# Mutating an antibody Fv against a cupin

The starting design is an antibody Fv set against a cupin from Alphaproteobacteria.

Target sequence: MSTKLDKKTSDLAAERKIASHKILLENDEMIVTHWVFKPGEQTGWHLHEMDYMPIQLSEGKLMFEFPDGSTNEIDYVPRTASIIKAPLEHNAINTSNMDVIALEIEFKK

Starting design: VH: DVQLQESGPGLVKPSQSLSLTCSVTGYSSASNYVWSWIRQFPGNKLEWMGYILLSGRTTFNPSLKSRFSITRDTSKNQFFLKLNSVTTEDTATYYCTRMYGPSYYLDFWGQGTSVTVSS VL: DIQLTQTTSSLSASLGDRVTISCRASQDVGDVLNWYQQKPDGTVKLLIYYADRLKSGVPSRFTASGSGRDYSLAISNLEQEDIATYFCQQTHYYPHTFGGGTKLEIK

Predicted complex (target, then binder):
Amino acid sequence: MSTKLDKKTSDLAAERKIASHKILLENDEMIVTHWVFKPGEQTGWHLHEMDYMPIQLSEGKLMFEFPDGSTNEIDYVPRTASIIKAPLEHNAINTSNMDVIALEIEFKK
Amino acid sequence: DVQLQESGPGLVKPSQSLSLTCSVTGYSSASNYVWSWIRQFPGNKLEWMGYILLSGRTTFNPSLKSRFSITRDTSKNQFFLKLNSVTTEDTATYYCTRMYGPSYYLDFWGQGTSVTVSS
Amino acid sequence: DIQLTQTTSSLSASLGDRVTISCRASQDVGDVLNWYQQKPDGTVKLLIYYADRLKSGVPSRFTASGSGRDYSLAISNLEQEDIATYFCQQTHYYPHTFGGGTKLEIK
């Protein structure tokens, strides 16, 4: 593929599929969402308005893109958890050849 | 409660630019939300136009090509649409909305403003 | 682009009835399917998100179900205020798209 197509692919990120996700639990304190990223799927550019805890359920990798153009690639190790502070604007993309599965717990307070 | 209100001209001539303002009130911080524009054509068809994030990054419906932009003024709690080179096919009611996270559902809507493109 | 088909463009019902509005996607949309109500005056509000989750403040007589390509919205015990046009929306694919709407009238 040409360099022009690669730039057009980035401009056409709107055609990339958004990963499957489903709210498992929502109450006054939190939202728990289950994500399944098939290879090449993304969250889409979005804003986390709440602090949250991603929990890695599979192997694979996600590449995170940030507004300043930087990226961070995370190798998924099952049962790994972290806390991330809001606000955070990014896109996450499954750059591996396998399904990536995560829980996302958002804290309303 | 968050409230949104669209404002701008109701009539625009073909080949000119359409500019609309969305004013946001009743919120804890407008700068922490994701804002979008939706339009509704005669005959009720709804079209997602695009959204703007905290950083100013935008994502647009490809159908609008390069004619469309969204900007914002966080000091005034406003965001804006600009649509260049309009035709009669851009006649619609325009809504500003708040879009929530990666699921992109639209939980606050403005009242809508009718725009006619006509000579 | 993903097409959402609401095959019934208009339906009439009586107060107290139960109605069901269908939405079929041209492809599997992964339950990322929302429902909106547009009143005759043009005001719009979210009813249902993620296929079956009721938005806070929406009466419990609104329910929804579906998966894959097939989704539905049900309204029980119809009230006068339910006169509106109902739209489904998918956000699984870009561009986000809406169904053509189903107009509900009370006879």

H: and L: mark the binder's heavy and light chains, each numbered sequentially, and unprefixed residues belong to the target. CDR-H2 sits against W45, H46 and E89, CDR-H3 reaches I18 and W35, and the light chain lies along the stretch from A14 to E26.

All structures and outcomes here are computed, with no binding measured. Each variant is compared with the template, the best design so far.

## Y to A at H:33, S to M at H:55

Q: H:Y33 grazes L47 and E49, while H:S55 touches P67 and hydrogen-bonds to E89. What do alanine and methionine do?

A: The variant comes out behind in the prediction and is dropped. With no reliable pose, the cause is uncertain, though methionine cannot replace serine's side-chain hydrogen bond.

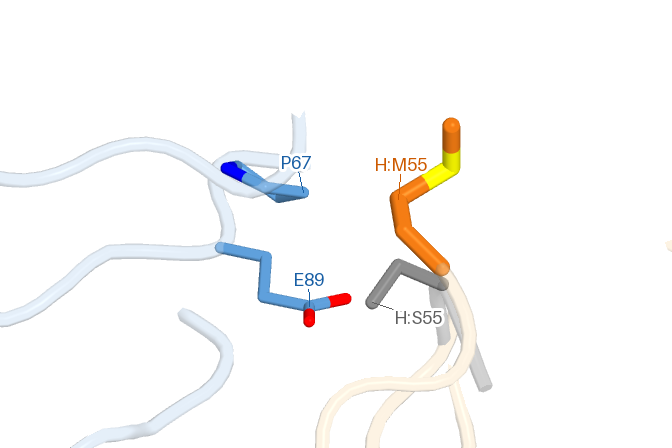
S to M at H:55 near P67 and E89, with the old side chain gray, the new orange and target residues blue. These views use one predicted model apiece and draw its polar contacts as dashes; the discussion ignores those that don't recur across predictions.

## S to T at H:103, Y to F at L:50

Q: H:S103 brushes H21, and L:Y50 rests on H21 and I23. How do these conservative mutations fare?

A: Predicted binding is stronger, making this the template. H:T103 still only brushes H21, L:F50 adds K22, and H:Y100 gains packing on M50 and a hydrogen bond to E106. Neither mutation can be credited alone.

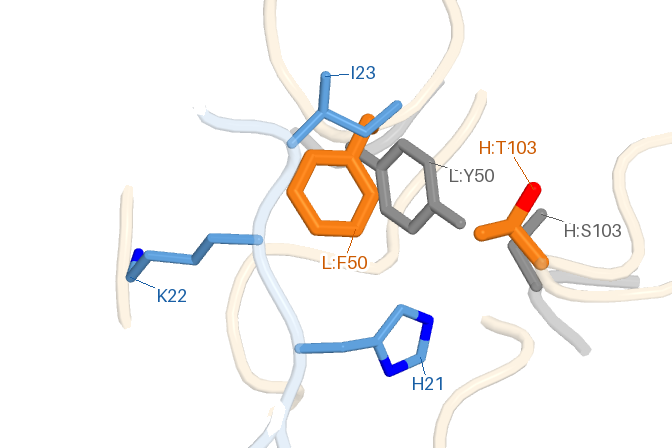
Y to F at L:50 and S to T at H:103, with H21, K22 and I23.

## H to Q at L:92

Q: In this template, L:H92 only skims I18, A19 and S20. Does glutamine change anything?

A: Predicted affinity is about level, so the template stays. L:Q92 hydrogen-bonds to the I18 backbone, without evident benefit.

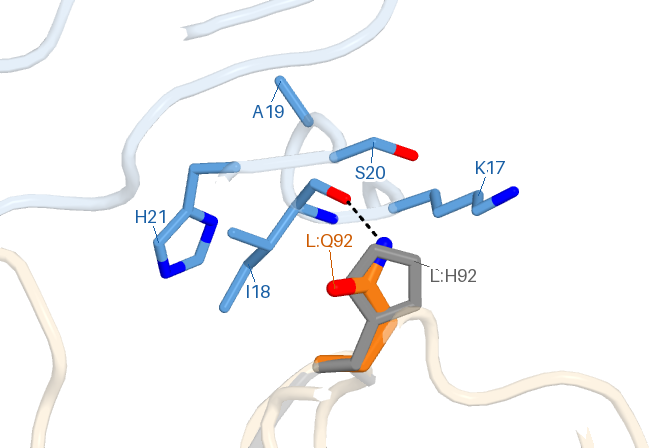
H to Q at L:92 beside K17 through H21.

## V to T at H:34, H to Q at L:92

Q: H:V34 packs against L47, and L:H92 skims I18 through S20. What if both change?

A: This variant is expected to be a stronger binder and becomes the template. H:T34 lightly touches L47 and E49, and L:Q92 bonds to the I18 backbone. Since glutamine alone was neutral, threonine or the pairing probably helps, though the contacts do not show how.

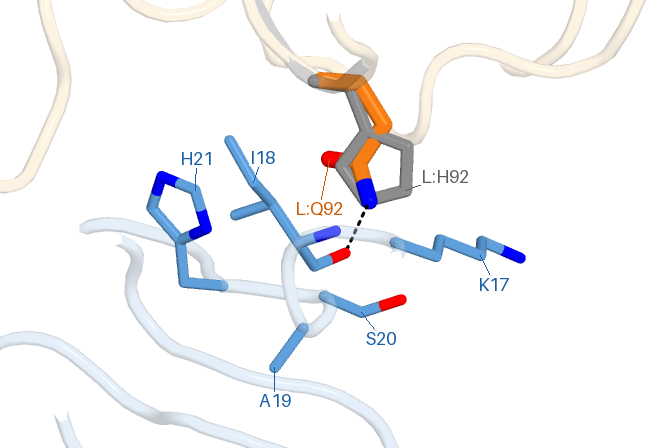
H to Q at L:92 with K17 through H21.

## L to N at H:53, Y to I at L:93

Q: H:L53 nestles against W45, H46 and E89, while L:Y93 packs on and hydrogen-bonds to K17. How do asparagine and isoleucine compare?

A: Predicted binding is far weaker, and both are discarded. The model finds no dependable pose. Losing leucine's nonpolar packing, tyrosine's hydrogen bond or both could be responsible.

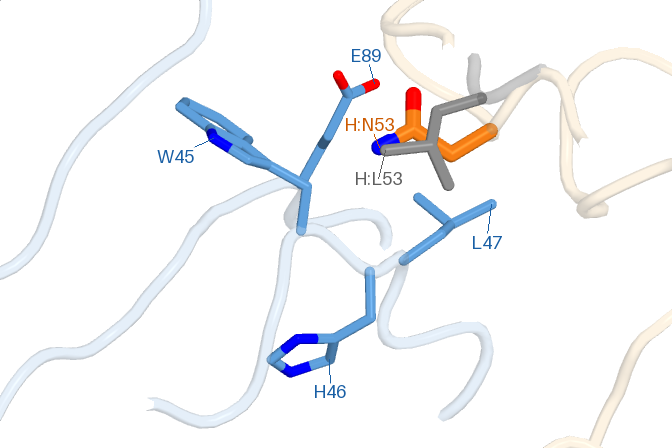
L to N at H:53, overlaid on the earlier pose, with W45, H46, L47 and E89.

## N to L at H:32, T to I at H:58, F to Y at L:50

Q: H:N32 grazes L47 and E49, the H:T58 backbone bonds to S10, and L:F50 covers H21 through I23. What follows from changing all three?

A: The variant comes out ahead in the prediction, and all three carry forward. H:L32 adds a faint touch on P87, H:I58 only brushes L5 and S10, L:Y50 keeps H21 and K22, and H:P102 leaves W35. These contacts do not explain the gain.

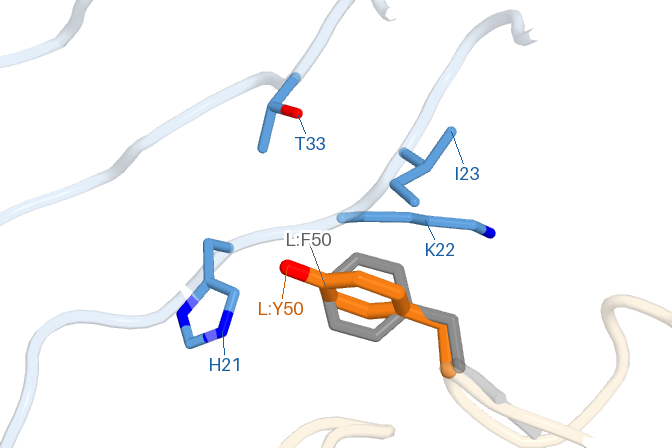
F to Y at L:50 with H21, K22, I23 and T33.

## Y to F at L:94

Q: L:Y94 lies against A14 and I18. Does removing its hydroxyl matter?

A: Predicted affinity is much higher, giving a new template. L:F94 packs against A13, R16 and I18 and forms a backbone hydrogen bond with R16. H:W48 gains A13, and H:R57 reaches K8 and T9. A wholly nonpolar ring may let the target's N-terminal stretch settle against both chains.

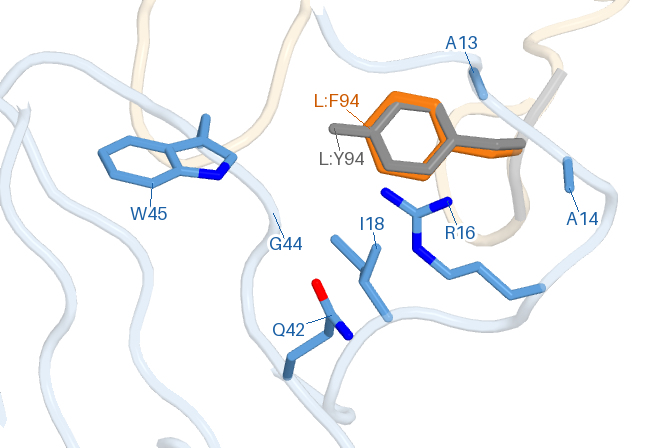
Y to F at L:94 with nearby residues including A13, A14, R16 and I18.

## S to V at H:55

Q: H:S55 touches P67 and bonds to E89 through both backbone and side chain. What does valine do here?

A: The variant is expected to be a far weaker binder and is set aside. Valine keeps P67 and the backbone bond but loses the side-chain bond, and heavy-chain contacts with K8, T9 and A13 disappear. The E89 carboxylate probably needs the hydroxyl, which methionine also lacked.

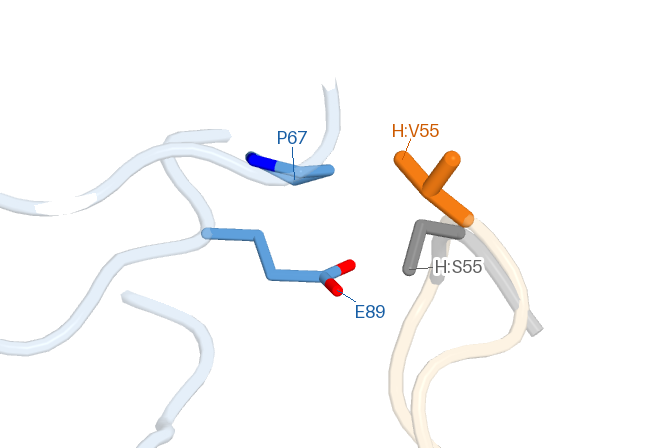
S to V at H:55 beside P67 and E89.

## Y to F at L:50

Q: L:Y50 now hydrogen-bonds to H21 and packs along H21 through I23. How does phenylalanine fare on its own?

A: Predicted binding is essentially unchanged, and tyrosine stays. The packing survives without the hydrogen bond, suggesting that the hydroxyl adds little.

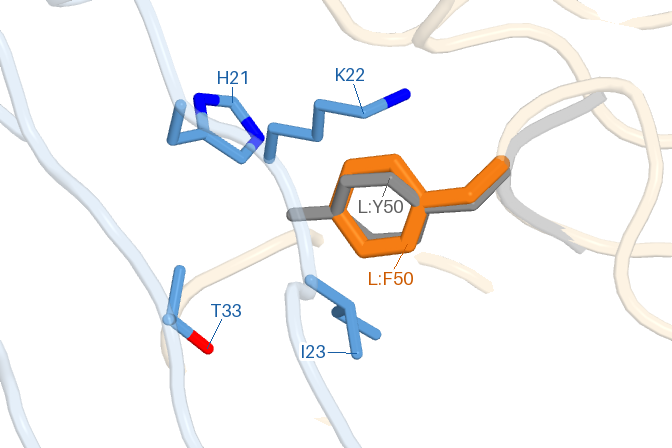
Y to F at L:50 with H21, K22, I23 and T33.

## T to H at H:59

Q: H:T59 sits against D11 and A13. What happens with histidine?

A: The variant falls far behind in the prediction, so threonine remains. H:H59 contacts W45 instead, H:I58 loses its backbone bond with D11, and light-chain packing on R16 and K22 is lost. The larger ring likely displaces the N-terminal stretch.

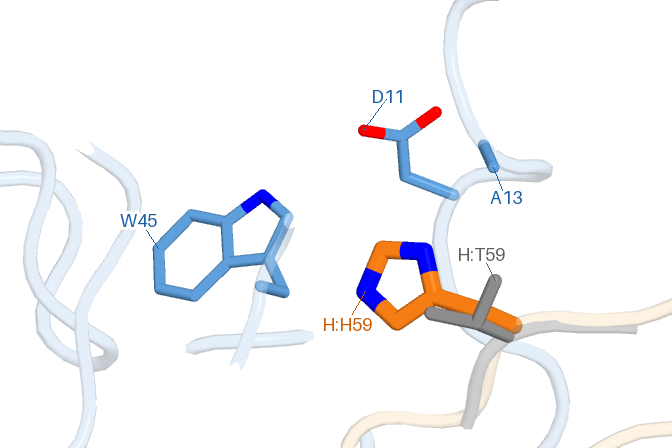
T to H at H:59 with D11, A13 and W45.

## Y to D at L:50

Q: L:Y50 bonds to H21 and spans H21 through I23. What about a small acidic residue?

A: Predicted affinity is higher, and this becomes the template. L:D50 gives up H21 but packs on K22 and I23, bonding to K22 through its own backbone and to the backbone of I23. Other contacts shift too, including a new bond from H:Y104 to G44. The new bonds, and perhaps negative charge near K22, may outweigh either aromatic ring's packing.

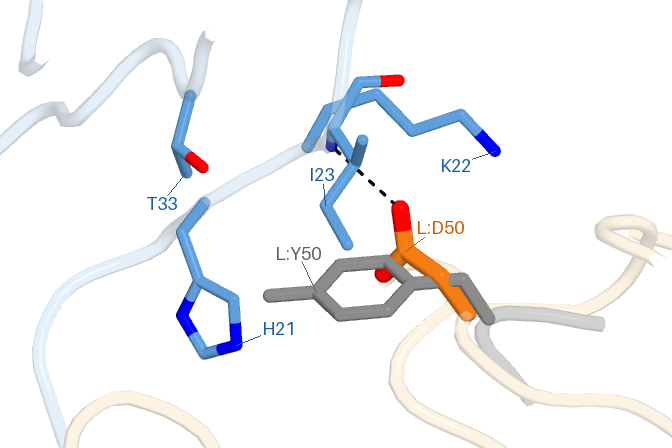
Y to D at L:50 with H21, K22, I23 and T33.

## Q to H at L:92, F to Y at L:94

Q: L:Q92 touches K17 and bonds to I18, while L:F94 contacts A13, R16 and I18. What does restoring the starting residues do?

A: Predicted binding is much weaker, and the template is kept. L:H92 retains the I18 bonds, but L:Y94 packs on L12 and I18 and loses the R16 bond. Heavy-chain contacts with S10, D11 and A13 are lost too. The earlier single mutations point to tyrosine as the likelier cause.

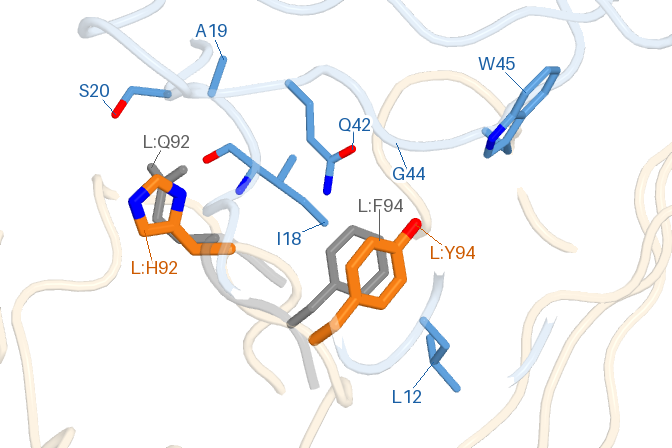
F to Y at L:94 and Q to H at L:92, with residues including L12, I18, A19 and S20.

## F to L at H:60, Y to F at L:49

Q: H:F60 lies along S10 through L12, with backbone bonds to D11 and A13. L:Y49 packs on I23 and bonds to E26. How does this pair of mutations fare?

A: The prediction is about even, and neither is adopted. H:L60 loses the packing but keeps both backbone bonds, which may be what counts. L:F49 rests against I23 and E26.

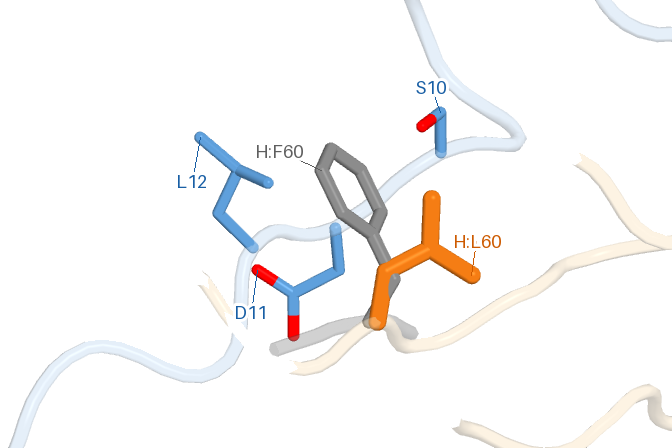
F to L at H:60 beside S10, D11 and L12.

## Y to F at L:49

Q: L:Y49 contacts I23 and hydrogen-bonds to E26. What does this mutation do alone?

A: Predicted affinity hardly moves, so the template stands. L:F49 packs against both residues, and the hydrogen bond appears dispensable.

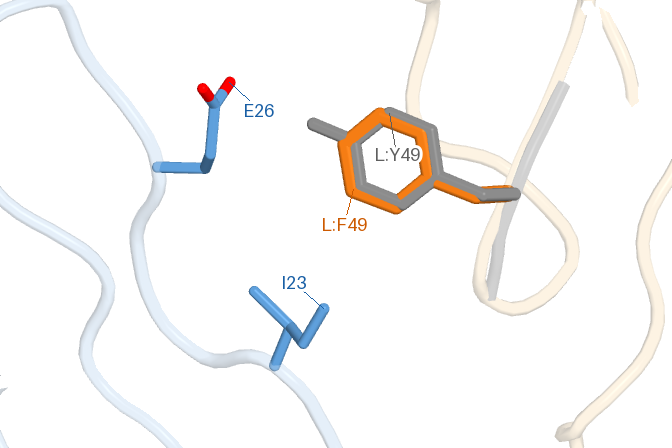
Y to F at L:49 with I23 and E26.

## F to A at H:60

Q: The H:F60 ring covers S10 through L12. What if only a methyl group remains?

A: The variant is expected to bind about as well and is not adopted. Alanine loses the packing but keeps the backbone bonds to D11 and A13, again suggesting that the main chain does the work.

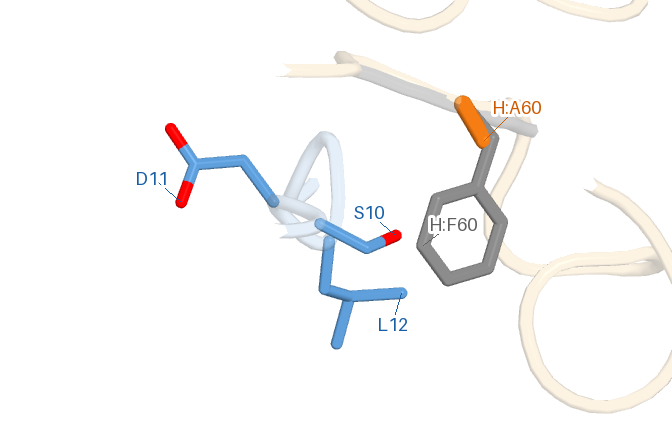
F to A at H:60 beside S10, D11 and L12.

## F to Y at H:60

Q: H:F60 packs on S10 through L12 and bonds to D11 and A13. Does an added hydroxyl matter?

A: Predicted binding stays much the same, as does the template. Tyrosine preserves these contacts, and its hydroxyl finds no target partner.

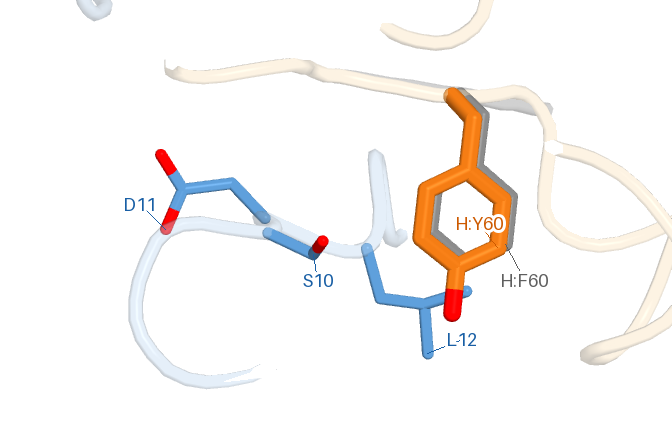
F to Y at H:60 beside S10, D11 and L12.

## The final design

The best design is the template formed by Y to D at L:50. It also carries H:L32, H:T34, H:I58, H:T103, L:Q92 and L:F94. Its interface is modelled with confidence, and its predicted binding is far stronger than the starting design's.

Final design: VH: DVQLQESGPGLVKPSQSLSLTCSVTGYSSASLYTWSWIRQFPGNKLEWMGYILLSGRITFNPSLKSRFSITRDTSKNQFFLKLNSVTTEDTATYYCTRMYGPTYYLDFWGQGTSVTVSS VL: DIQLTQTTSSLSASLGDRVTISCRASQDVGDVLNWYQQKPDGTVKLLIYDADRLKSGVPSRFTASGSGRDYSLAISNLEQEDIATYFCQQTQYFPHTFGGGTKLEIK

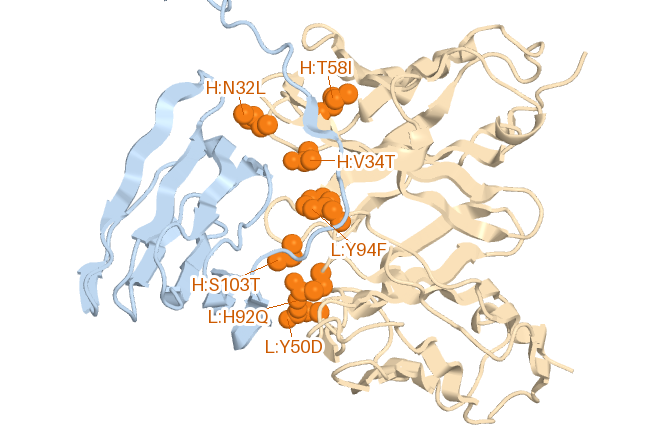
The final complex, with the target pale blue, the binder pale orange and side chains that differ from the start as orange spheres.

## What this target wants

Along S10 through I18, the predictions favor phenylalanine at L:94, a compact threonine at H:59, and backbone hydrogen bonds from H:58, H:60 and L:92. At E89 they favor serine's hydroxyl at H:55, and at K22 and I23 they prefer aspartate at L:50 to an aromatic ring. H:L53 against W45 and H46 and L:Y93 against K17 seem worth keeping, though they were only changed together.

The predictions argue against a nonpolar side chain at H:55, histidine at H:59 and tyrosine at L:94. They tolerate every side chain tried at H:60, and either aromatic residue tried at L:49.